Reshaping a minibinder for a PemK/MazF toxin

The target is a type II toxin-antitoxin system PemK/MazF family toxin from Verrucomicrobiota, or possibly one domain of it: MTSRGPRWPSRRLRFGTTPKMPSTTNYNRGDVVLVPFPFTDLTTSKQRPALVVSADNYNATRRDVVVVAITSQLPAVIAADEYEIGAPDLAACGLPKSSLVKLSKVVTLHQQLVVKRMGRMPAATLAQIPAQLREFFS

The starting binder has 92 residues: EIDYDNEIDFINVKGKDDDGNTKYVTFFFKDGKLISAMDGDTEEEFSEEVRENPKEWLKKKGIKNIKVIGVDPSLSPKKAKILEEKFLKLLQ

Co-folded model of the target and the binder:
């Protein structure tokens, strides 16, 4: 049942009545996930790790997730918009070597595009990331 | 019907090149079968040659003395051990 009024795209969503379809995987802030790379190329067979930075309530109620890129390419000098994941955290993150969170590389993805959860950043380390993101965007 | 389950599992390994430098590789599996690898230092991905002969691929990359340093933490210990054993057999 649709009513015609001002132009509006599809009315696929219904407020307050949309059942949350079972997803076999929900992502949480701090999850290290494998995502398509480049992030804008949905046809790519390449993939890269990324850190989920969107809030848990957002992730549980929306179809998207917000991530920041992780790279194993470490520079000689870590910039203010970069955070190094060092040896104590690697196993928990599912990463083979020291890696860099690139806070400037923020991407929103449909959750169905996430290939796999690789691990989870420990809470003490994760706590620093929101502060650095706020500083970067200040 | 969207399949949100990621069927891909992984194994992180390290090895050495001829100069003694530590080299890192992540191997990816789907349904227990090797599908690809990512060079952990260059982030370059390889698929067909890794599936055909992962031992030869490692040799061509100059990577030897392979040691498993991590298996997908989402796997139960039993499943992780099975995957690791399967992986090591591929290198024999």
């Amino acid at each position: 049942m649709t009513s015609r009024g001002p132009r509006w795209p599809s009315r696929r969503l219904r407020f307050g009545t949309t059942p949350k379809m079972p997803s076999t995987t929900n992502y949480n802030r701090g999850d290290v996930v494998l995502v398509p790379f480049p992030f804008t190329d949905l046809t790519t067979s390449k993939q890269r790790p990324a850190l989920v930075v969107s809030a848990d309530n957002y992730n549980a109620t929306r179809r998207d997730v917000v991530v920041v890129a992780i790279t194993s390419q470490l520079p000689a000098v870590i910039a203010a918009d970069e955070y190094e994941i060092g040896a104590p955290d690697l196993a928990a993150c599912g990463l083979p070597k020291s890696s860099l969170v690139k806070l400037s590389k923020v991407v929103t993805l449909h959750q169905q595009l996430v290939v796999k959860r690789m691990g989870r950043m420990p809470a003490a380390t994760l706590a620093q990331i929101p502060a650095q993101l706020r500083e970067f965007f200040s | 019907e969207i399949d949100y389950d990621n069927e891909i599992d992984f194994i992180n390994v390290k090895g050495k090149d001829d100069d003694g430098n530590t080299k890192y590789v992540t191997f990816f599996f789907k349904d227990g079968k090797l599908i690809s690898a990512m060079d952990g230092d260059t982030e370059e991905e390889f698929s067909e040659e890794v599936r055909e002969n992962p031992k030869e691929w490692l040799k061509k990359k100059g990577i030897k003395n392979i040691k498993v340093i991590g298996v997908d933490p989402s796997l139960s210990p039993k499943k992780a051990k099975i995957l690791e054993e399967k992986f090591l057999k591929l290198l024999q």

The site mixes nonpolar patches with basic side chains. Binder F10, N12 and Y24 cover the target's G94 to K97 loop, with F10 also reaching K116 and M118. Binder E43 and D72 form salt bridges with target R48 and K116, respectively.

All structures and outcomes here are computed, so experiments could tell a different story. Each step makes replacements in the template, the best design so far, and is compared with it.

The first step combines D5E, N6D, I69S and S76D. Of the old residues, only I69 has a steady contact, against target P96. The set is predicted to be harmful, and the template stays. The variant cannot be placed reliably on the target. Losing a nonpolar partner for the proline may matter, but the loop replacements could share the blame.

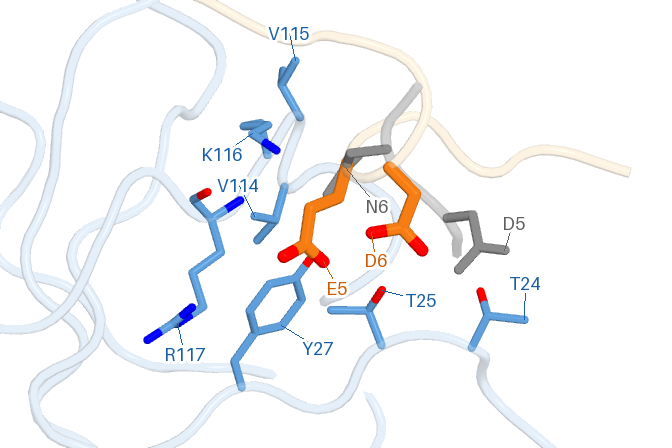
D5E and N6D near target V115, K116 and R117, with old side chains in gray, new ones in orange and target residues in blue. In every panel, a dashed line is a polar contact in that particular model; the text follows the consensus of the predictions, so the two can differ.

Next come D9N and F10M in the binder's first strand. D9 grazes target K116, while F10 lies against G94, K116 and M118. This variant is expected to be a weaker binder and is dropped. Its position is uncertain, though flexible methionine may cover that patch less well than a flat ring.

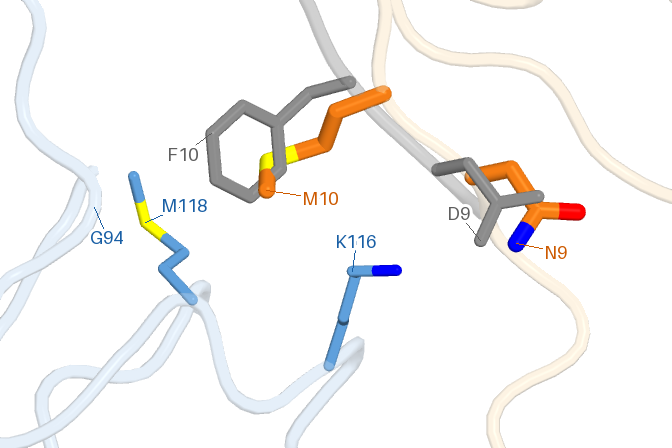
F10M and D9N beside target G94, K116 and M118.

The third step pairs M38F with E48K. M38, in the third strand, brushes target Q47 and R48, and the helix residue E48 has no lasting contact. The pair is predicted to diminish binding sharply and is discarded. No dependable complex emerges to show whether the rigid ring or the charge reversal is responsible.

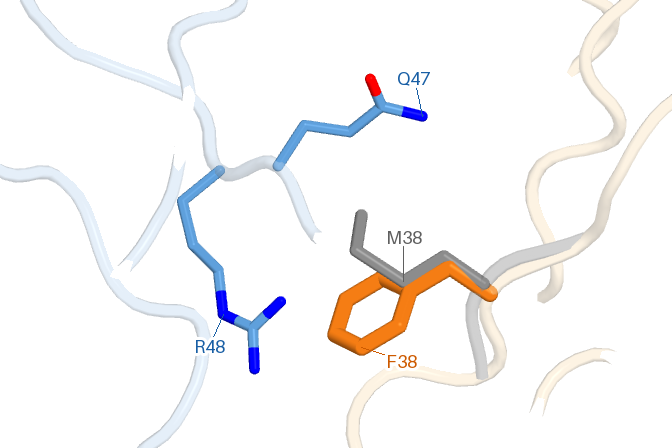
M38F beside target Q47 and R48.

M38W then comes alone, replacing the same lightly engaged methionine. It is computed to be unfavorable, so methionine stays. Again the placement is unclear, but a bulky ring here apparently does not suit this template.

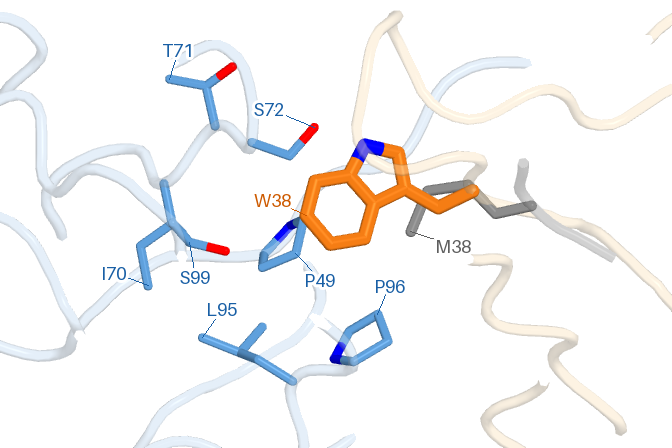
M38W with target P49, T71, S72 and P96.

The fifth step joins D5A, at a loop position without steady contacts, to F10M, at the ring over target G94, K116 and M118. The result is expected to be a weaker binder and is set aside. There is no trustworthy structure, but F10M has now lost with different partners, which casts suspicion on it.

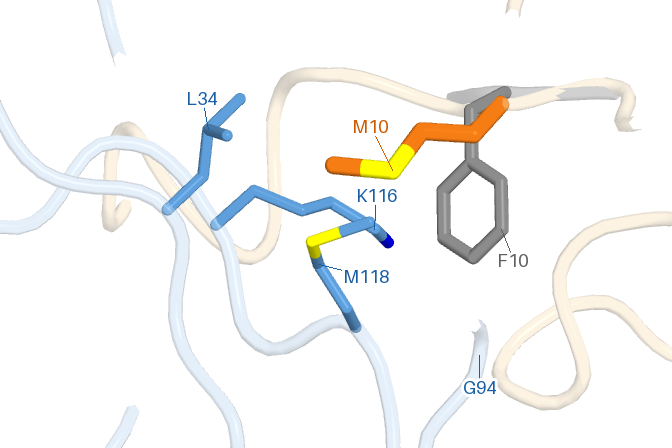
F10M with target L34, G94, K116 and M118.

N6Y and F10Y follow, changing a loop residue with no firm contact and that same phenylalanine. Together they are predicted to be very harmful, and neither is kept. The variant finds no clear placement. Tyrosine's hydroxyl may be awkward in the F10 patch, or the new loop ring may interfere.

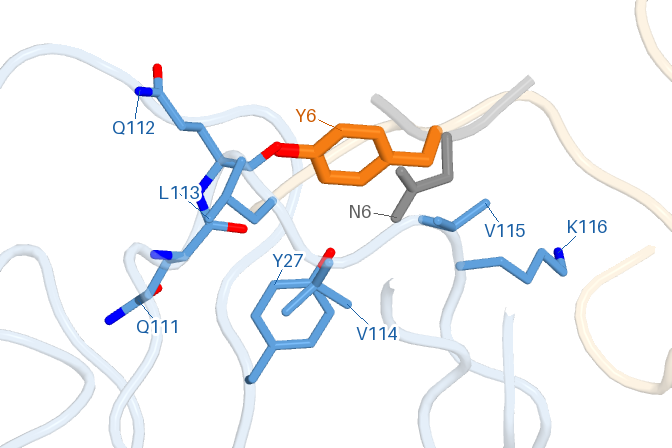
N6Y near target Y27, V114, V115 and K116.

Step seven makes D5N in the loop and K14E in the first strand, where neither old residue holds on to the target. The pair is predicted to boost binding and enters the template. The new residues make no steady contacts either, so the interface does not explain the gain.

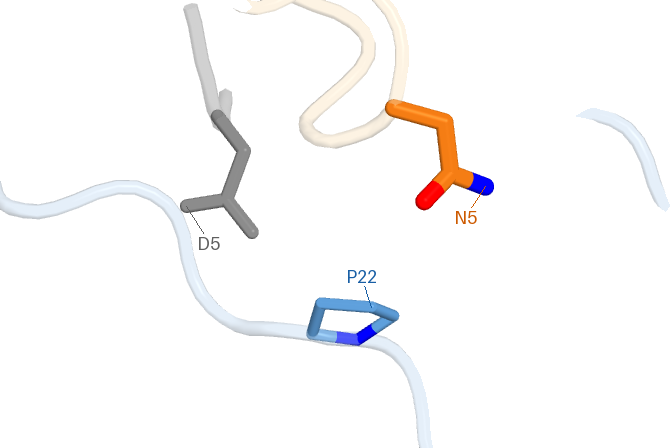
D5N with target P22.

The next step makes Y24F, F28R, E44Y and D72E. Y24 rests on target P96 and K97, F28 rests on L34, D72 pairs with K116, and E44 has no regular partner. The combination is computed to be strongly unfavorable and is rejected. Its binding mode is unresolved. Arginine is a poor chemical match for a leucine, but any of the replacements could contribute.

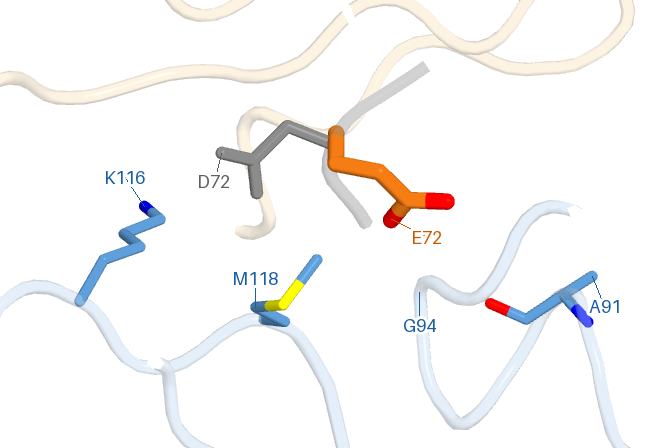
D72E near target A91, G94, K116 and M118.

N12I and Y24F both alter residues lying against target P96. N12 also hydrogen bonds to the G94 backbone, and Y24 reaches K97. A much weaker binder is expected, so the template stands. No reliable structure results, but isoleucine cannot make asparagine's side-chain hydrogen bond, and phenylalanine lacks tyrosine's hydroxyl. Either loss may count.

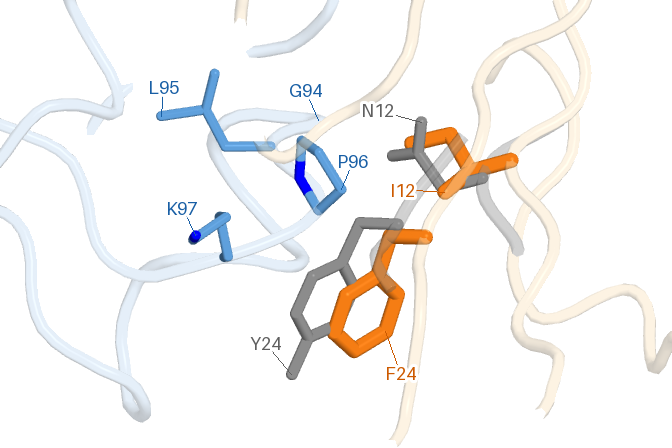
N12I and Y24F along target G94, L95, P96 and K97.

Step ten changes a binder loop with D72E and P73M. D72 forms the salt bridge to target K116, and P73 skims A91, A92, M118 and G119. The pair is predicted to diminish binding greatly and is not retained. The placement is uncertain. A longer acid and the loss of proline's rigidity could each disturb the loop's fit.

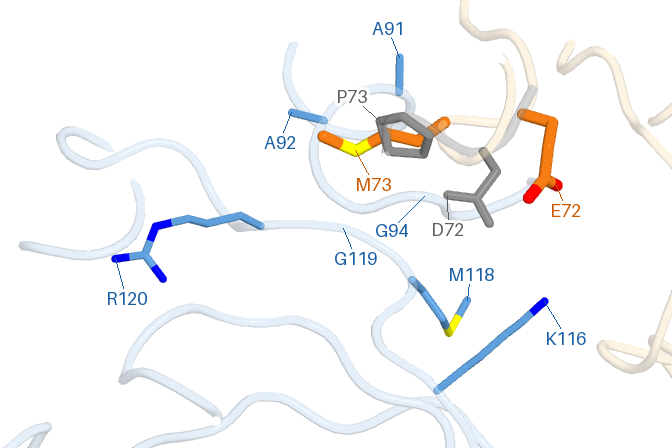
P73M and D72E near target A91, A92, K116 and M118.

Now M38W comes with G40W. M38 just reaches target Q47, and the loop residue G40 hydrogen bonds to S72 through its backbone. This design is expected to be a much stronger binder and becomes the template. The binder shifts, with W38 lying against target Q47 and P49, and W40 keeping the backbone bond while covering P49, S72, L95 and P96. Binder I8 and E45 gain contact with target K116 and Q47, respectively, although D41 loses its salt bridge to target K97. Since M38W alone lost earlier, the likely explanation is W40 filling space that glycine left empty, perhaps helped by W38 in the shifted position.

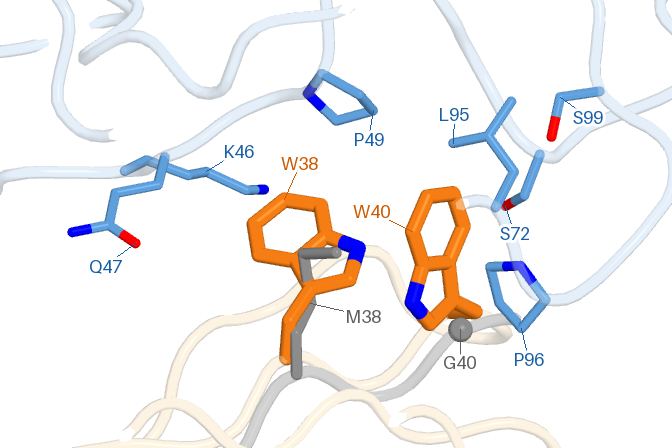
G40W and M38W among target Q47, P49, S72, L95 and P96.

E45A and I69M replace strand residues that sit against target Q47 and P96, respectively. They are computed to be unfavorable and are left out. A45 has no steady contact, and M69 only grazes the proline. The binder also moves, separating I8 from target K116 and loosening W40 against target S72, so a generally poorer fit seems likely.

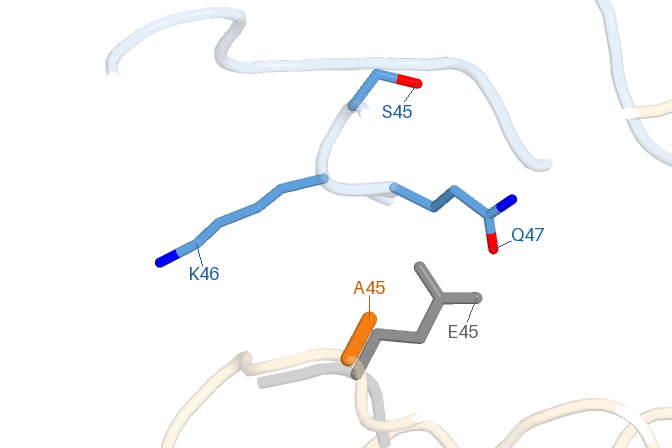
E45A near target S45, K46 and Q47.

Next are N5D and E43D. N5 has no stable contact, while E43 forms a salt bridge with target R48, hydrogen bonds to T71 and S72, and leans on T71. The step is predicted to be harmful, and the template is unchanged. D43 keeps the salt bridge and side-chain bonds but loses the close fit to T71 and the bond to the S72 backbone. The shorter reach may be the cost, though D5, now skimming target T25, K116 and R117, also undoes part of an earlier successful pair.

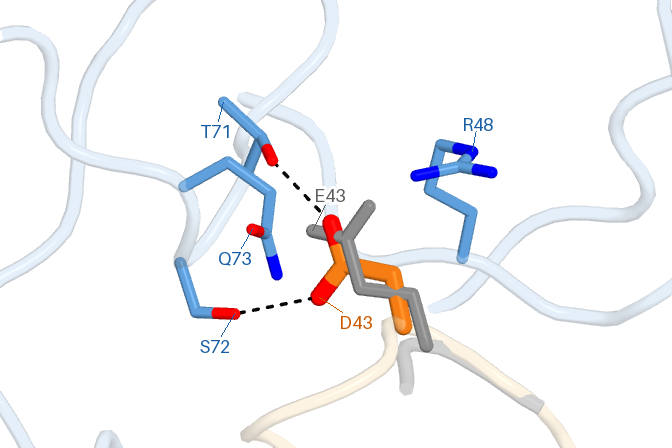
E43D with target R48, T71, S72 and Q73.

Step fourteen makes D9L and E45D, where D9 brushes target K116 and E45 rests against Q47. The pair is predicted to be helpful and is carried forward. L9 still only brushes K116, D45 lightly meets target K46 and Q47, and binder W40 gains contact with target K97. These modest differences do not clearly account for the improvement.

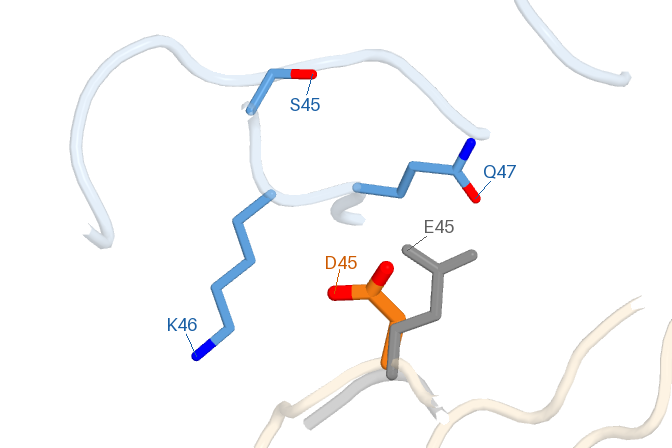
E45D beside target S45, K46 and Q47.

I2L, I11V, D45W and K86A come together. Only D45 reaches the target, and only faintly, at K46 and Q47. The set is computed to be favorable, and all of it joins the template. W45 lies against target L34 and Q47 and hydrogen bonds to the Q47 backbone. Binder P73 gains contact with target G94, while W40 lets go of target K97. Tryptophan's broad ring and hydrogen-bond donor plausibly suit this mixed surface, although the other replacements may help without touching it.

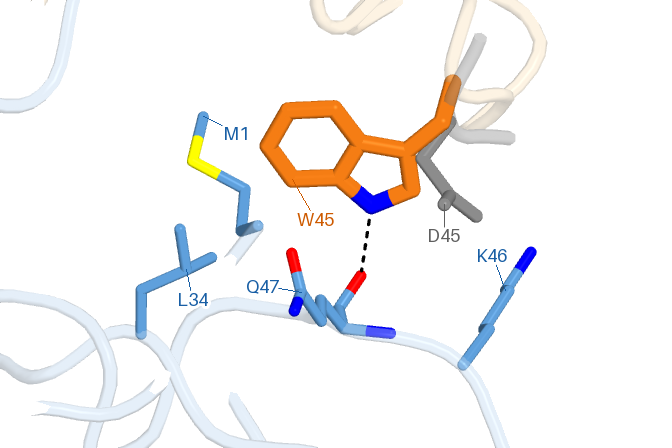
D45W with target L34, K46 and Q47.

F28N and K30Q alter the binder's second strand, where F28 meets target L34 and K30 has no steady partner. They are predicted to be very harmful and are dropped. N28 only grazes target K116, and Q30 remains unengaged. As the binder shifts, W40 gains contact with target M118 and E43 loses a backbone hydrogen bond to target K46. Removing the ring from the leucine probably weakens a nonpolar anchor.

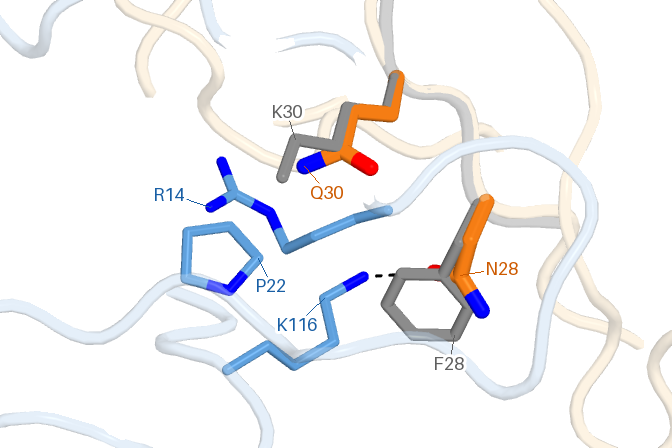
F28N and K30Q with target R14, P22 and K116.

E7W and F10V replace a loop glutamate that now pairs with target K116 and the ring over G94, K116 and M118. The variant is expected to be a far weaker binder and is discarded. It has no convincing placement, but tryptophan cannot form the salt bridge and valine offers less surface than phenylalanine.

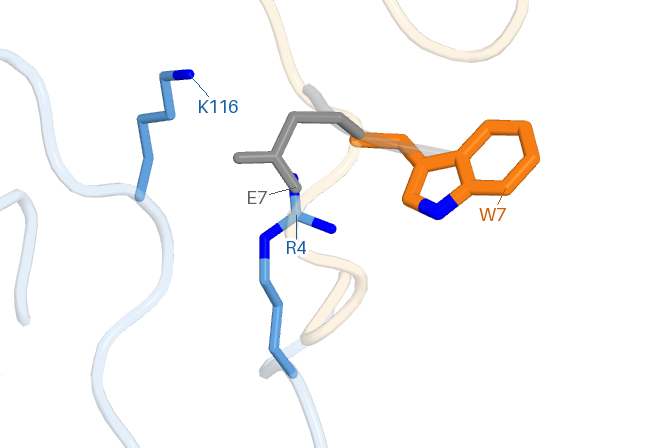
E7W near target R4 and K116.

K30F is made alone, at the second-strand lysine that has no lasting contact. It is predicted to boost binding and is kept. F30 settles against target P9 and R14. Binder N6 also meets R14 and hydrogen bonds to its backbone, while binder I8 gains target W8. A ring probably suits the proline and arginine better than a positive charge does, extending the interface toward the target's N-terminus.

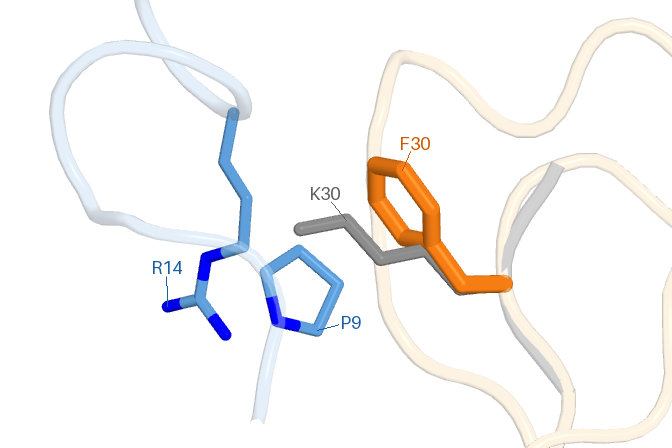
K30F beside target P9 and R14.

The best design carries I2L, D5N, D9L, I11V, K14E, K30F, M38W, G40W, D45W and K86A. It has a confidently modelled interface and is expected to be a much stronger binder than the start: ELDYNNEILFVNVEGKDDDGNTKYVTFFFFDGKLISAWDWDTEEWFSEEVRENPKEWLKKKGIKNIKVIGVDPSLSPKKAKILEEAFLKLLQ

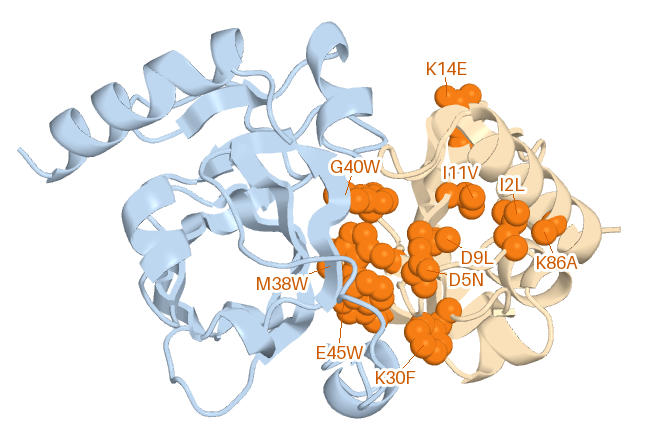
The final complex, with the target in pale blue, the binder in pale orange and side chains that differ from the start as orange spheres.

For this target, the predictions favor broad aromatic coverage. Binder W40 spans target P49, L95 and P96, with W38 nearby against target K46. Binder W45 and F28 cover target L34 and W8, and binder F30 meets target P9 and R14. Binder F10 lies over target G94, K116 and M118, while binder Y24 and I69 supply nonpolar surface for target P96.

The predictions also favor keeping the polar anchors: a full-length glutamate at binder position 43 for target R48, T71 and S72, aspartate at 72 for target K116, and asparagine at 12 for the target G94 backbone. They argue against replacing F10, putting polar or charged residues at 28, or adding a ring at 38 while 40 is still glycine. Most of these preferences come from combined replacements, so the role of any one residue remains an inference.